Researcher: The target is an HMA domain-containing protein: MKLFIYGTDIDTKKKEDSIRQLFNQDNNIINVSIDLEDVDNVLRIEATDITTEADIINKVKEKGFNCMELAD

The starting antibody Fv, with heavy (HC) and light (LC) chains each numbered sequentially, is: VH: QVQLVQSGAEVKKPGASVKVSCKAFGYDFTDNLIHWVRQAPGQGLEWVGWIYPNEGVTRYAQKFQGRVTMTRDTSISTAYMELSRLRSDDTAVYYCARRIVGGPNALDSWGQGTMVTVSS VL: DIQMTQSPSSVSASVGDRVTIACQASQYISKDLNWYQQRPGKAPQLLIYAADSLHSGVPSRFSGSGSGTDFTLTINSLQPEDFATYYCQQTYNGFLTFGGGTKLEIK

Folding the sequences together gives this model.
């Protein structure tokens, strides 16, 4: 299982609900969480070993949102 | 037809371990999670953890961390839960339940339950 | 940990009645809330997932609503088979928490 962590522009409960619905339908996504309290709106995704970074970024982009690597 | 069939009732002394099995029928065992949930007599439901059989990855409720081990044998479509250092308040019915990955994020099929009694 | 508070702990009702059961999360959980029915001596059964979606084969007299922290299960026109214990359950962050249950009894 892989852990993917990104900053995002998912900054409202409505946007969070949208992205959660998308990922919950994916056979390779085990769990999804978003920290709206974080200034970077951190998205955390637990996924199968075959899942790639591109798979995650492309799905977020399809909903009109962006992923960015966190500073560190 | 989806079915989860669990091992029979167990009686244990405090300090022992118990291993409960859950055999899956009628679906792709490897690609879907198996959760374990327990229920003490006359009490509510308590989540113990889950296993993803394909990769053998687990997550445990904090209360059970360090005492529970979940494993599987994919060749016989069987999940296992082992609870160590048993005490009297571990007396409960232990259920396995399926969560479909990529479907409803819910426990949609349940085993019949396994009674574990811990008494001195 | 996300705590789930269920109310009432028990309710007495008659066949044909409408019953509403409440569930409250200690934090925002979106619509990641499920409802289960457990008849005496039986394993739980899924009724509703994602707060308001009926599981396959569940009668339309069952409905769910809510988002965020406050959720309800409603049973319209109670039938004899509906007398059971009902549990809500959050699934927001990969750790699952059940409510304490609501026992629905025949009056």
């Amino acid at each position: 299982m892989k852990l993917f962590i990104y900053g995002t522009d998912i900054d409202t409960k409505k946007k969070e609900d949208s992205i959660r619905q998308l990922f919950n339908q994916d056979n390779n996504i085990i769990n999804v969480s978003i920290d709206l309290e974080d200034v970077d709106n951190v998205l955390r995704i637990e996924a199968t070993d075959i899942t790639t970074e591109a798979d995650i970024i492309n799905k977020v982009k399809e909903k009109g949102f962006n992923c960015m690597e966190l500073a560190d | 037809q989806v079915q989860l069939v669990q091992s029979g009732a167990e009686v244990k002394k405090p300090g022992a371990s118990v291993k409960v099995s859950c055999k899956a029928f009628g679906y792709d065992f490897t690609d879907n999670l198996i959760h374990w949930v327990r229920q003490a007599p006359g009490q509510g439901l308590e989540w113990v953890g889950w296993i993803y059989p394909n990769e053998g990855v687990t997550r445990y409720a904090q209360k059970f961390q360090g005492r529970v081990t979940m494993t599987r044998d994919t060749s016989i479509s069987t999940a296992y839960m082992e609870l160590s250092r048993l005490r009297s308040d571990d007396t409960a019915v232990y259920y396995c339940a399926r969560r479909i990955v990529g479907g409803p994020n819910a426990l949609d099929s349940w085993g019949q339950g396994t009674m574990v009694t811990v008494s001195s | 940990d996300i705590q789930m508070t269920q109310s009432p702990s028990s309710v007495s009702a008659s066949v044909g009645d409408r019953v509403t059961i409440a569930c409250q999360a200690s934090q925002y959980i979106s619509k990641d809330l499920n409802w289960y029915q457990q008849r005496p001596g039986k394993a739980p059964q899924l009724l509703i997932y994602a707060a308001d979606s009926l599981h396959s084969g569940v009668p339309s007299r069952f409905s769910g609503s809510g988002s965020g922290t406050d959720f309800t299960l409603t049973i319209n026109s109670l039938q004899p088979e509906d007398f059971a214990t009902y549990y809500c359950q959050q699934t927001y962050n990969g750790f699952l928490t059940f409510g304490g249950g609501t026992k629905l009894e025949i009056k």

Modeller: Every structure and binding outcome here is a prediction, with no measurement behind it.

Researcher: What does LC L to W at position 96 do?

Modeller: L96 has no consistent target contact. The modelled interface improves, making this the running best. W96 has no consistent contact either, but LC D32 gains a hydrogen bond to target N24, and HC R99 shifts from the backbone of target I30 to I29. The benefit may be indirect.

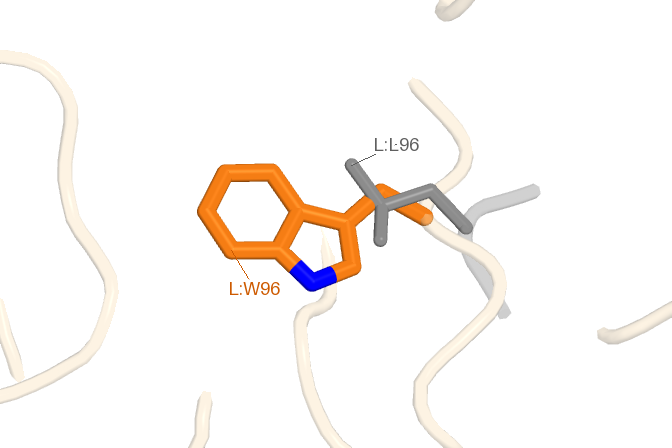
LC L to W at position 96, old side chain gray and new orange, with no target residues (blue elsewhere) near enough to draw. In every panel, a dashed line is a polar contact in that particular model; only those that persist from model to model count as bonds in the text.

Researcher: How about HC D to T at position 28, HC R to T at 99 and LC D to E at 32?

Modeller: D28 has no stable contact, R99 hydrogen-bonds to target backbone, and D32 salt-bridges target R20 and bonds to N24. The variant comes out far behind in the prediction, with no reliable placement. Threonine may be too short to replace arginine, but the mutations are not separated.

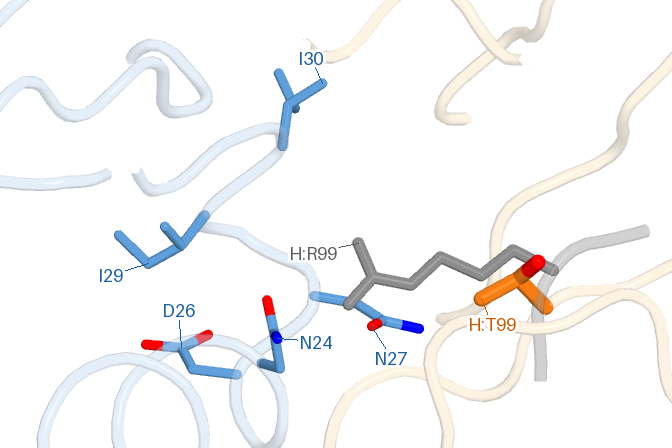
HC R to T at position 99, near target N24, D26 and I29.

Researcher: And LC Y to R at position 28?

Modeller: Y28 lies against target K13 and hydrogen-bonds to D17. The mutation is predicted to impair binding severely, leaving the pose uncertain. Arginine probably sacrifices ring packing while putting positive charge beside that lysine.

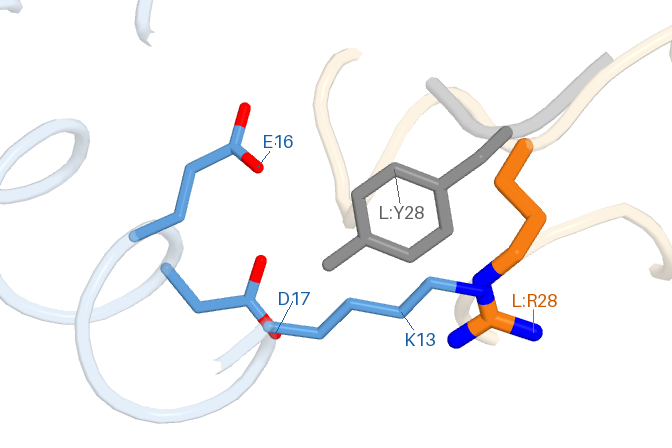
LC Y to R at position 28, overlaid on the earlier pose by target K13, E16 and D17.

Researcher: What about HC V to H at position 101?

Modeller: V101 only grazes target N27. Histidine is predicted to be beneficial and joins the running best. Its contact with N27 is just as faint, so the contacts don't explain the gain.

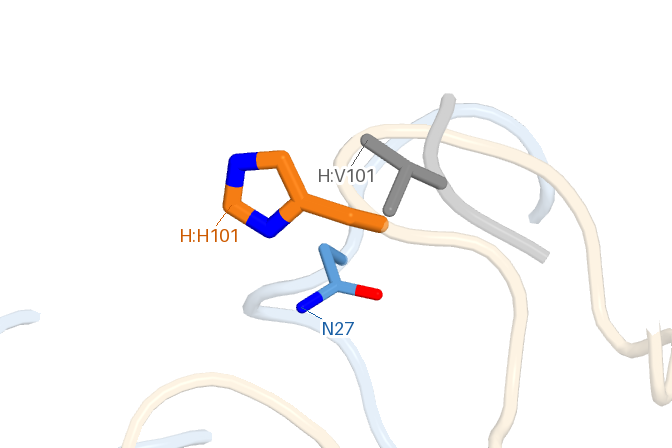
HC V to H at position 101, beside target N27.

Researcher: Take HC W to I at position 50, LC Y to Q at 28 and LC G to Y at 94.

Modeller: W50 rests on target I30, Y28 engages target K13 and D17, and G94 skims target N31. The modelled interface deteriorates sharply, and no dependable pose emerges. Losing two aromatic contacts could be responsible, as could the bulk at 94.

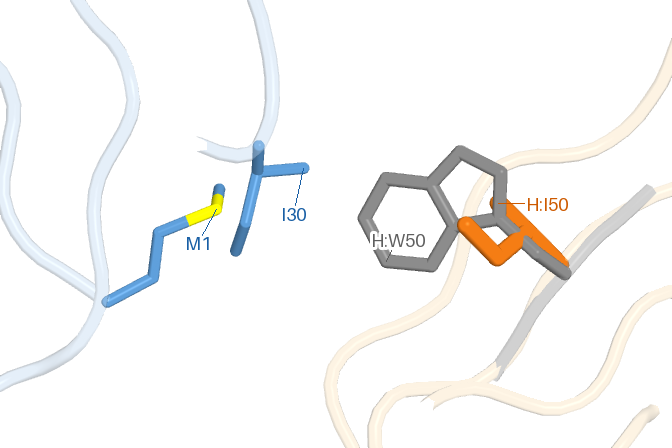
HC W to I at position 50, overlaid on the earlier pose by target M1 and I30.

Researcher: What of HC R to K at position 59, HC R to L at 99 and LC Y to F at 92?

Modeller: R59 salt-bridges target E46, R99 bonds to the backbone of target D26 and I29, and Y92 bonds to target E16 and R20. The combination is predicted to be strongly deleterious, with its contacts unresolved. Leucine and phenylalanine side chains cannot hydrogen-bond, which may contribute.

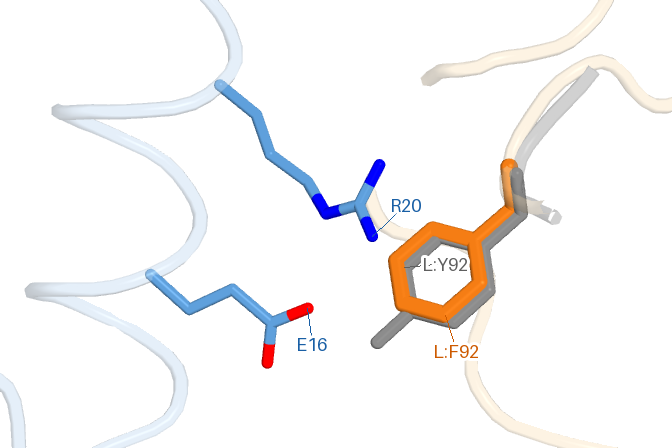
LC Y to F at position 92, overlaid on the earlier pose by target E16 and R20.

Researcher: And HC Y to A at position 52?

Modeller: Y52 sits against target T48. This variant falls far behind in the prediction. Alanine keeps no lasting contact, suggesting that the ring's reach matters.

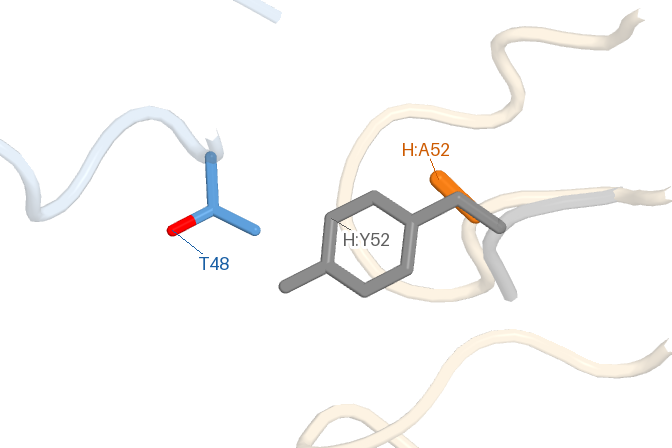
HC Y to A at position 52, beside target T48.

Researcher: How do HC D to N at position 31, E to Y at 55 and H to N at 101 fare?

Modeller: D31 and H101 brush target N27. E55 bonds to the backbone of target M1 and D49, despite D49's like charge. The modelled interface deteriorates greatly. Both new asparagines and HC R99 bond to target N27, while Y55 leans on target T48. Losing E55's bonds, and R99's to target I29, may outweigh those gains.

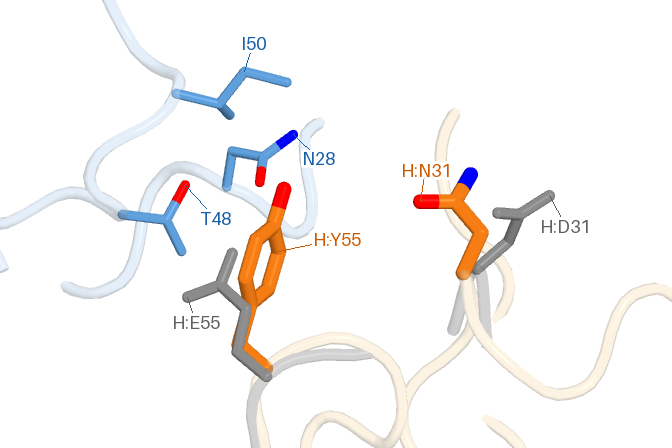
HC E to Y at position 55 and D to N at 31, with the old binder overlaid on the new pose by target N28, T48 and I50.

Researcher: What does LC G to Y at position 94 do alone?

Modeller: G94 lightly meets target N31. Tyrosine is predicted to impair binding greatly, and the antibody cannot be placed reliably. There is probably no room for a ring.

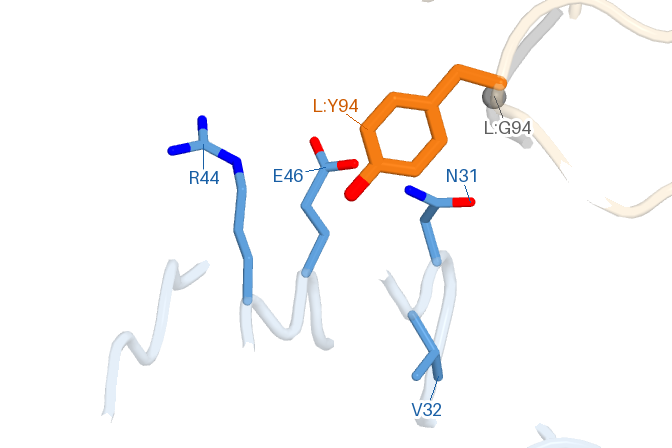
LC G to Y at position 94, overlaid on the earlier pose by target N31, V32, R44 and E46.

Researcher: Consider HC R to P at position 59, LC S to G at 30 and LC Y to R at 92.

Modeller: R59 pairs with target E46, S30 bonds to target D17, and Y92 holds target E16 and R20. The prediction puts this far behind, without a trustworthy pose. Plausibly, it loses the salt bridge and serine's bond while bringing two arginines together.

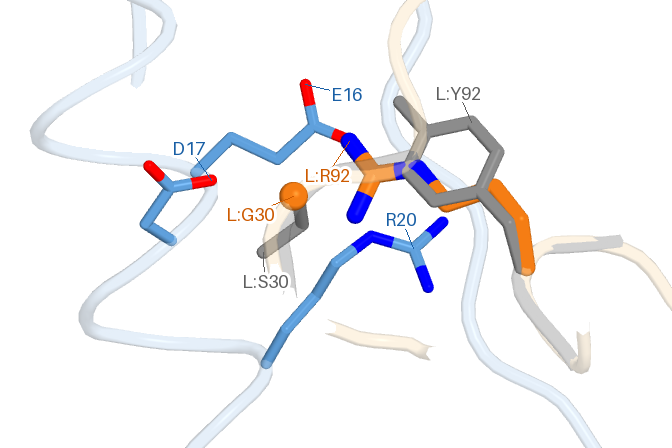
LC Y to R at position 92 and S to G at 30, overlaid on the earlier pose by target E16, D17 and R20.

Researcher: And HC R to Q at position 99?

Modeller: R99 bonds to the backbone of target D26 and I29. Glutamine is predicted to be highly deleterious, and the pose becomes uncertain. Arginine's length and charged hydrogen-bond donors probably suit the backbone carbonyls of this loop.

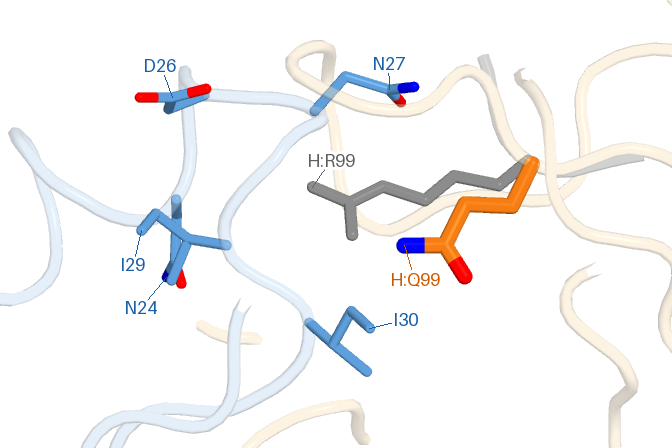
HC R to Q at position 99, overlaid on the earlier pose by target D26, N27 and I29.

Researcher: What about HC G to R at position 102?

Modeller: G102 just reaches target Q25 and N27. The modelled interface deteriorates badly, with no clear docking arrangement. A large side chain may not fit so near the target loop.

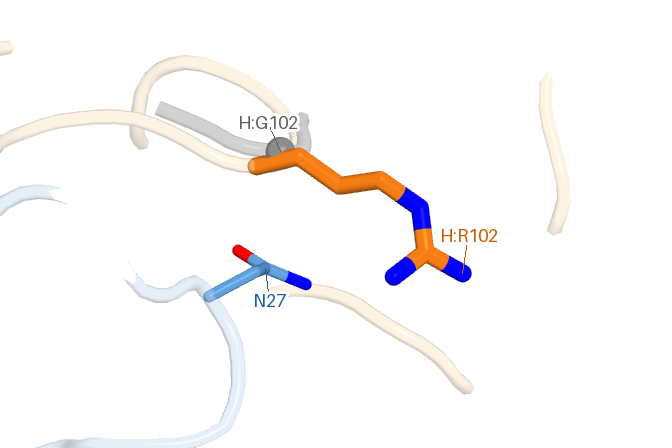
HC G to R at position 102, beside target N27.

Researcher: How about HC Y to W at position 52, HC R to K at 59 and LC G to D at 94?

Modeller: The originals meet target T48, E46 and, faintly, N31, respectively. The variant lands far behind in the prediction. Its placement is unreliable, so contacts cannot show which mutation is responsible.

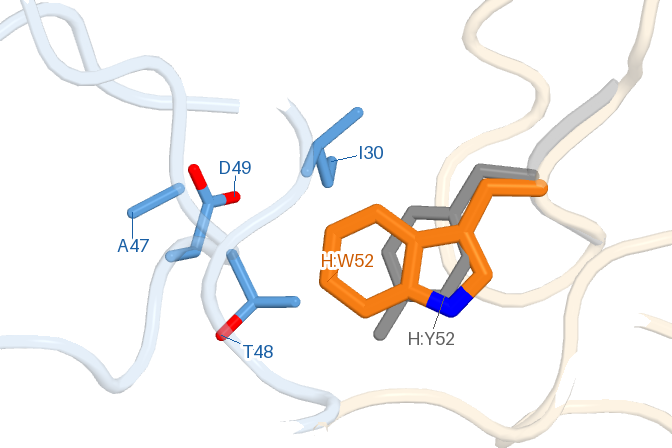
HC Y to W at position 52, overlaid on the earlier pose by target I30, T48 and D49.

Researcher: Take HC D to T at position 28, I to V at 100 and G to Q at 103.

Modeller: D28 lacks a regular contact, I100 grazes target N27, and G103 skims target N24, Q25 and N27. The variant comes out ahead in the prediction and becomes the running best. The new residues touch no more than the old, but HC H101 now bonds to target N27, and HC P104 settles against target N24. HC R99 moves from the backbone of target D26 and I29 to that of N27. The heavy-chain loop may seat better, though no single mutation can be credited.

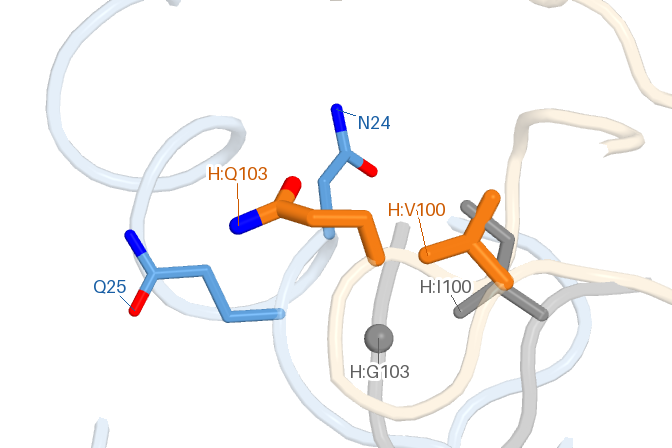
HC G to Q at position 103 and I to V at 100, near target N24 and Q25.

Researcher: And HC N to A at position 105?

Modeller: N105 hydrogen-bonds to target N24. Alanine is predicted to impair binding substantially. It hardly reaches N24, and HC R99 and G102 lose their bonds to target N27, so the amide may help position the whole loop.

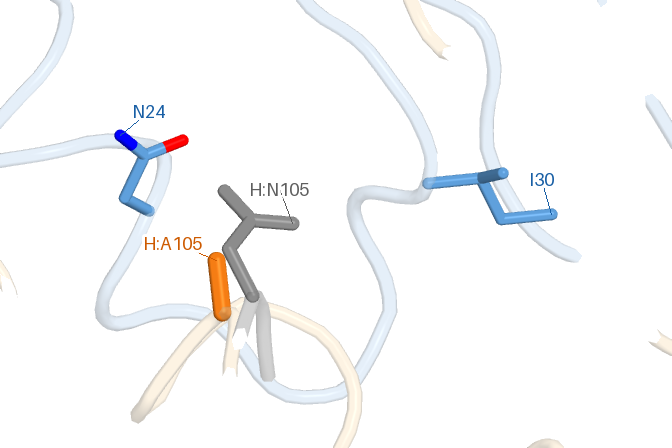
HC N to A at position 105, near target N24 and I30.

Researcher: What does HC Q to T at position 103 do?

Modeller: Q103 brushes target N24, Q25 and N27. The variant comes out behind in the prediction. Threonine holds no persistent contact, and the bonds from HC G102 to target N27 and HC E55 to target D49 vanish, although HC R99 gains one to target I29. Branching near the backbone may shift the loop.

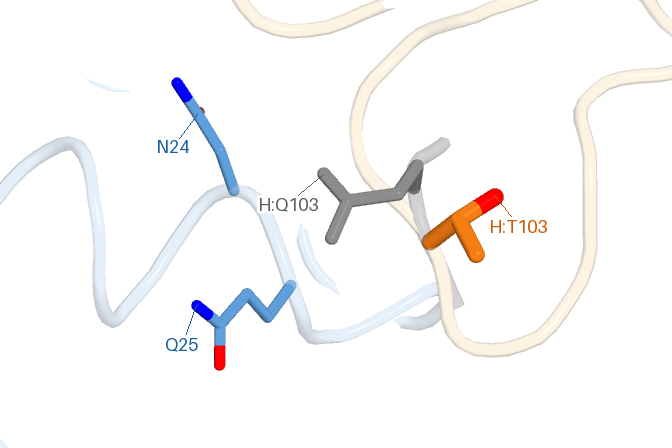
HC Q to T at position 103, near target N24 and Q25.

Researcher: What of HC H to L at position 101, G to F at 102 and Q to G at 103?

Modeller: H101 and G102 bond to target N27, which Q103 lightly touches. The modelled interface deteriorates steeply, leaving no credible pose. Bulky hydrophobic groups probably suit this polar patch poorly.

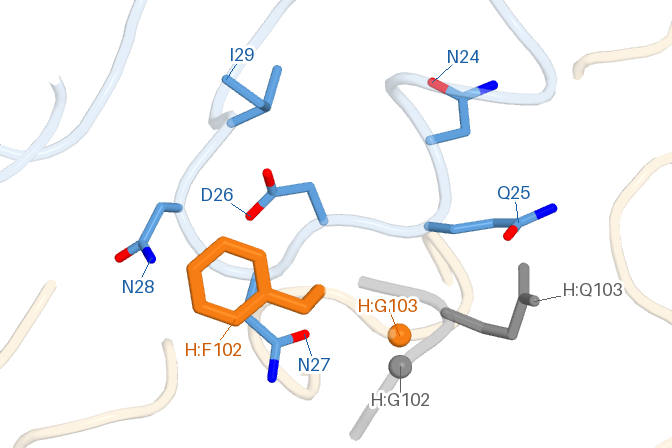
HC G to F at position 102 and Q to G at 103, overlaid on the earlier pose by target N24 through I29.

Researcher: And HC G to S at position 102?

Modeller: G102's backbone bonds to target N27. Serine is predicted to be neutral, so the running best stands. S102 grazes target Q25 instead, and HC R99 switches from the backbone of target N27 to I30. A small side chain seems tolerable.

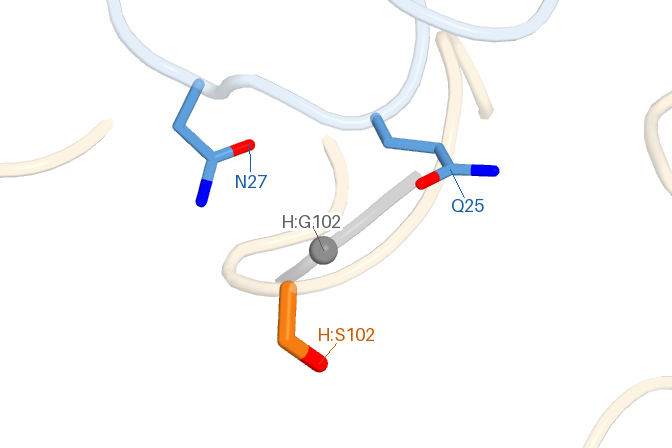
HC G to S at position 102, near target Q25 and N27.

Researcher: Which design is best overall?

Modeller: The one carrying LC W96 and HC T28, V100, H101 and Q103, which is far ahead of the start in the prediction: VH: QVQLVQSGAEVKKPGASVKVSCKAFGYTFTDNLIHWVRQAPGQGLEWVGWIYPNEGVTRYAQKFQGRVTMTRDTSISTAYMELSRLRSDDTAVYYCARRVHGQPNALDSWGQGTMVTVSS VL: DIQMTQSPSSVSASVGDRVTIACQASQYISKDLNWYQQRPGKAPQLLIYAADSLHSGVPSRFSGSGSGTDFTLTINSLQPEDFATYYCQQTYNGFWTFGGGTKLEIK

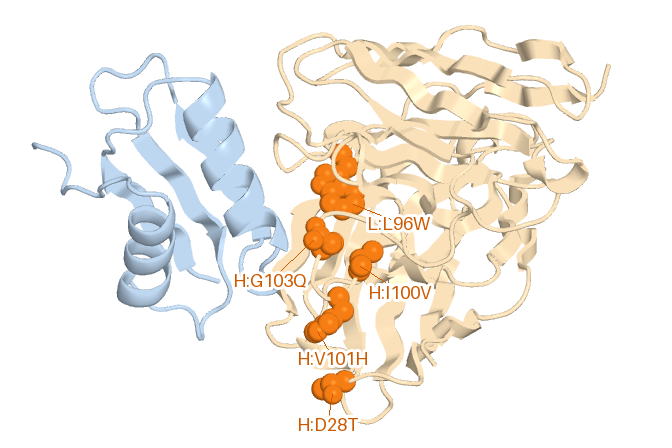
The final complex, target pale blue and binder pale orange, with side chains that differ from the start as orange spheres.

Researcher: What does this target want from a binder?

Modeller: The predictions favor hydrogen-bonding partners for target N24 through N27, notably arginine at HC 99 and asparagine at HC 105, with histidine at HC 101. They favor tyrosine at LC 28 against target K13 and D17, tyrosine at HC 52 against target T48, and tryptophan at LC 96, apparently as indirect support.

The best model also keeps HC W50 on target I30, HC E55 on target backbone, LC Y92 on target E16 and R20, and salt bridges from HC R59 to target E46 and LC D32 to target R20. These change only in combinations, so their individual worth is less certain.

The predictions argue against large side chains at LC 94 or HC 102, threonine at HC 103, and arginine beside target K13.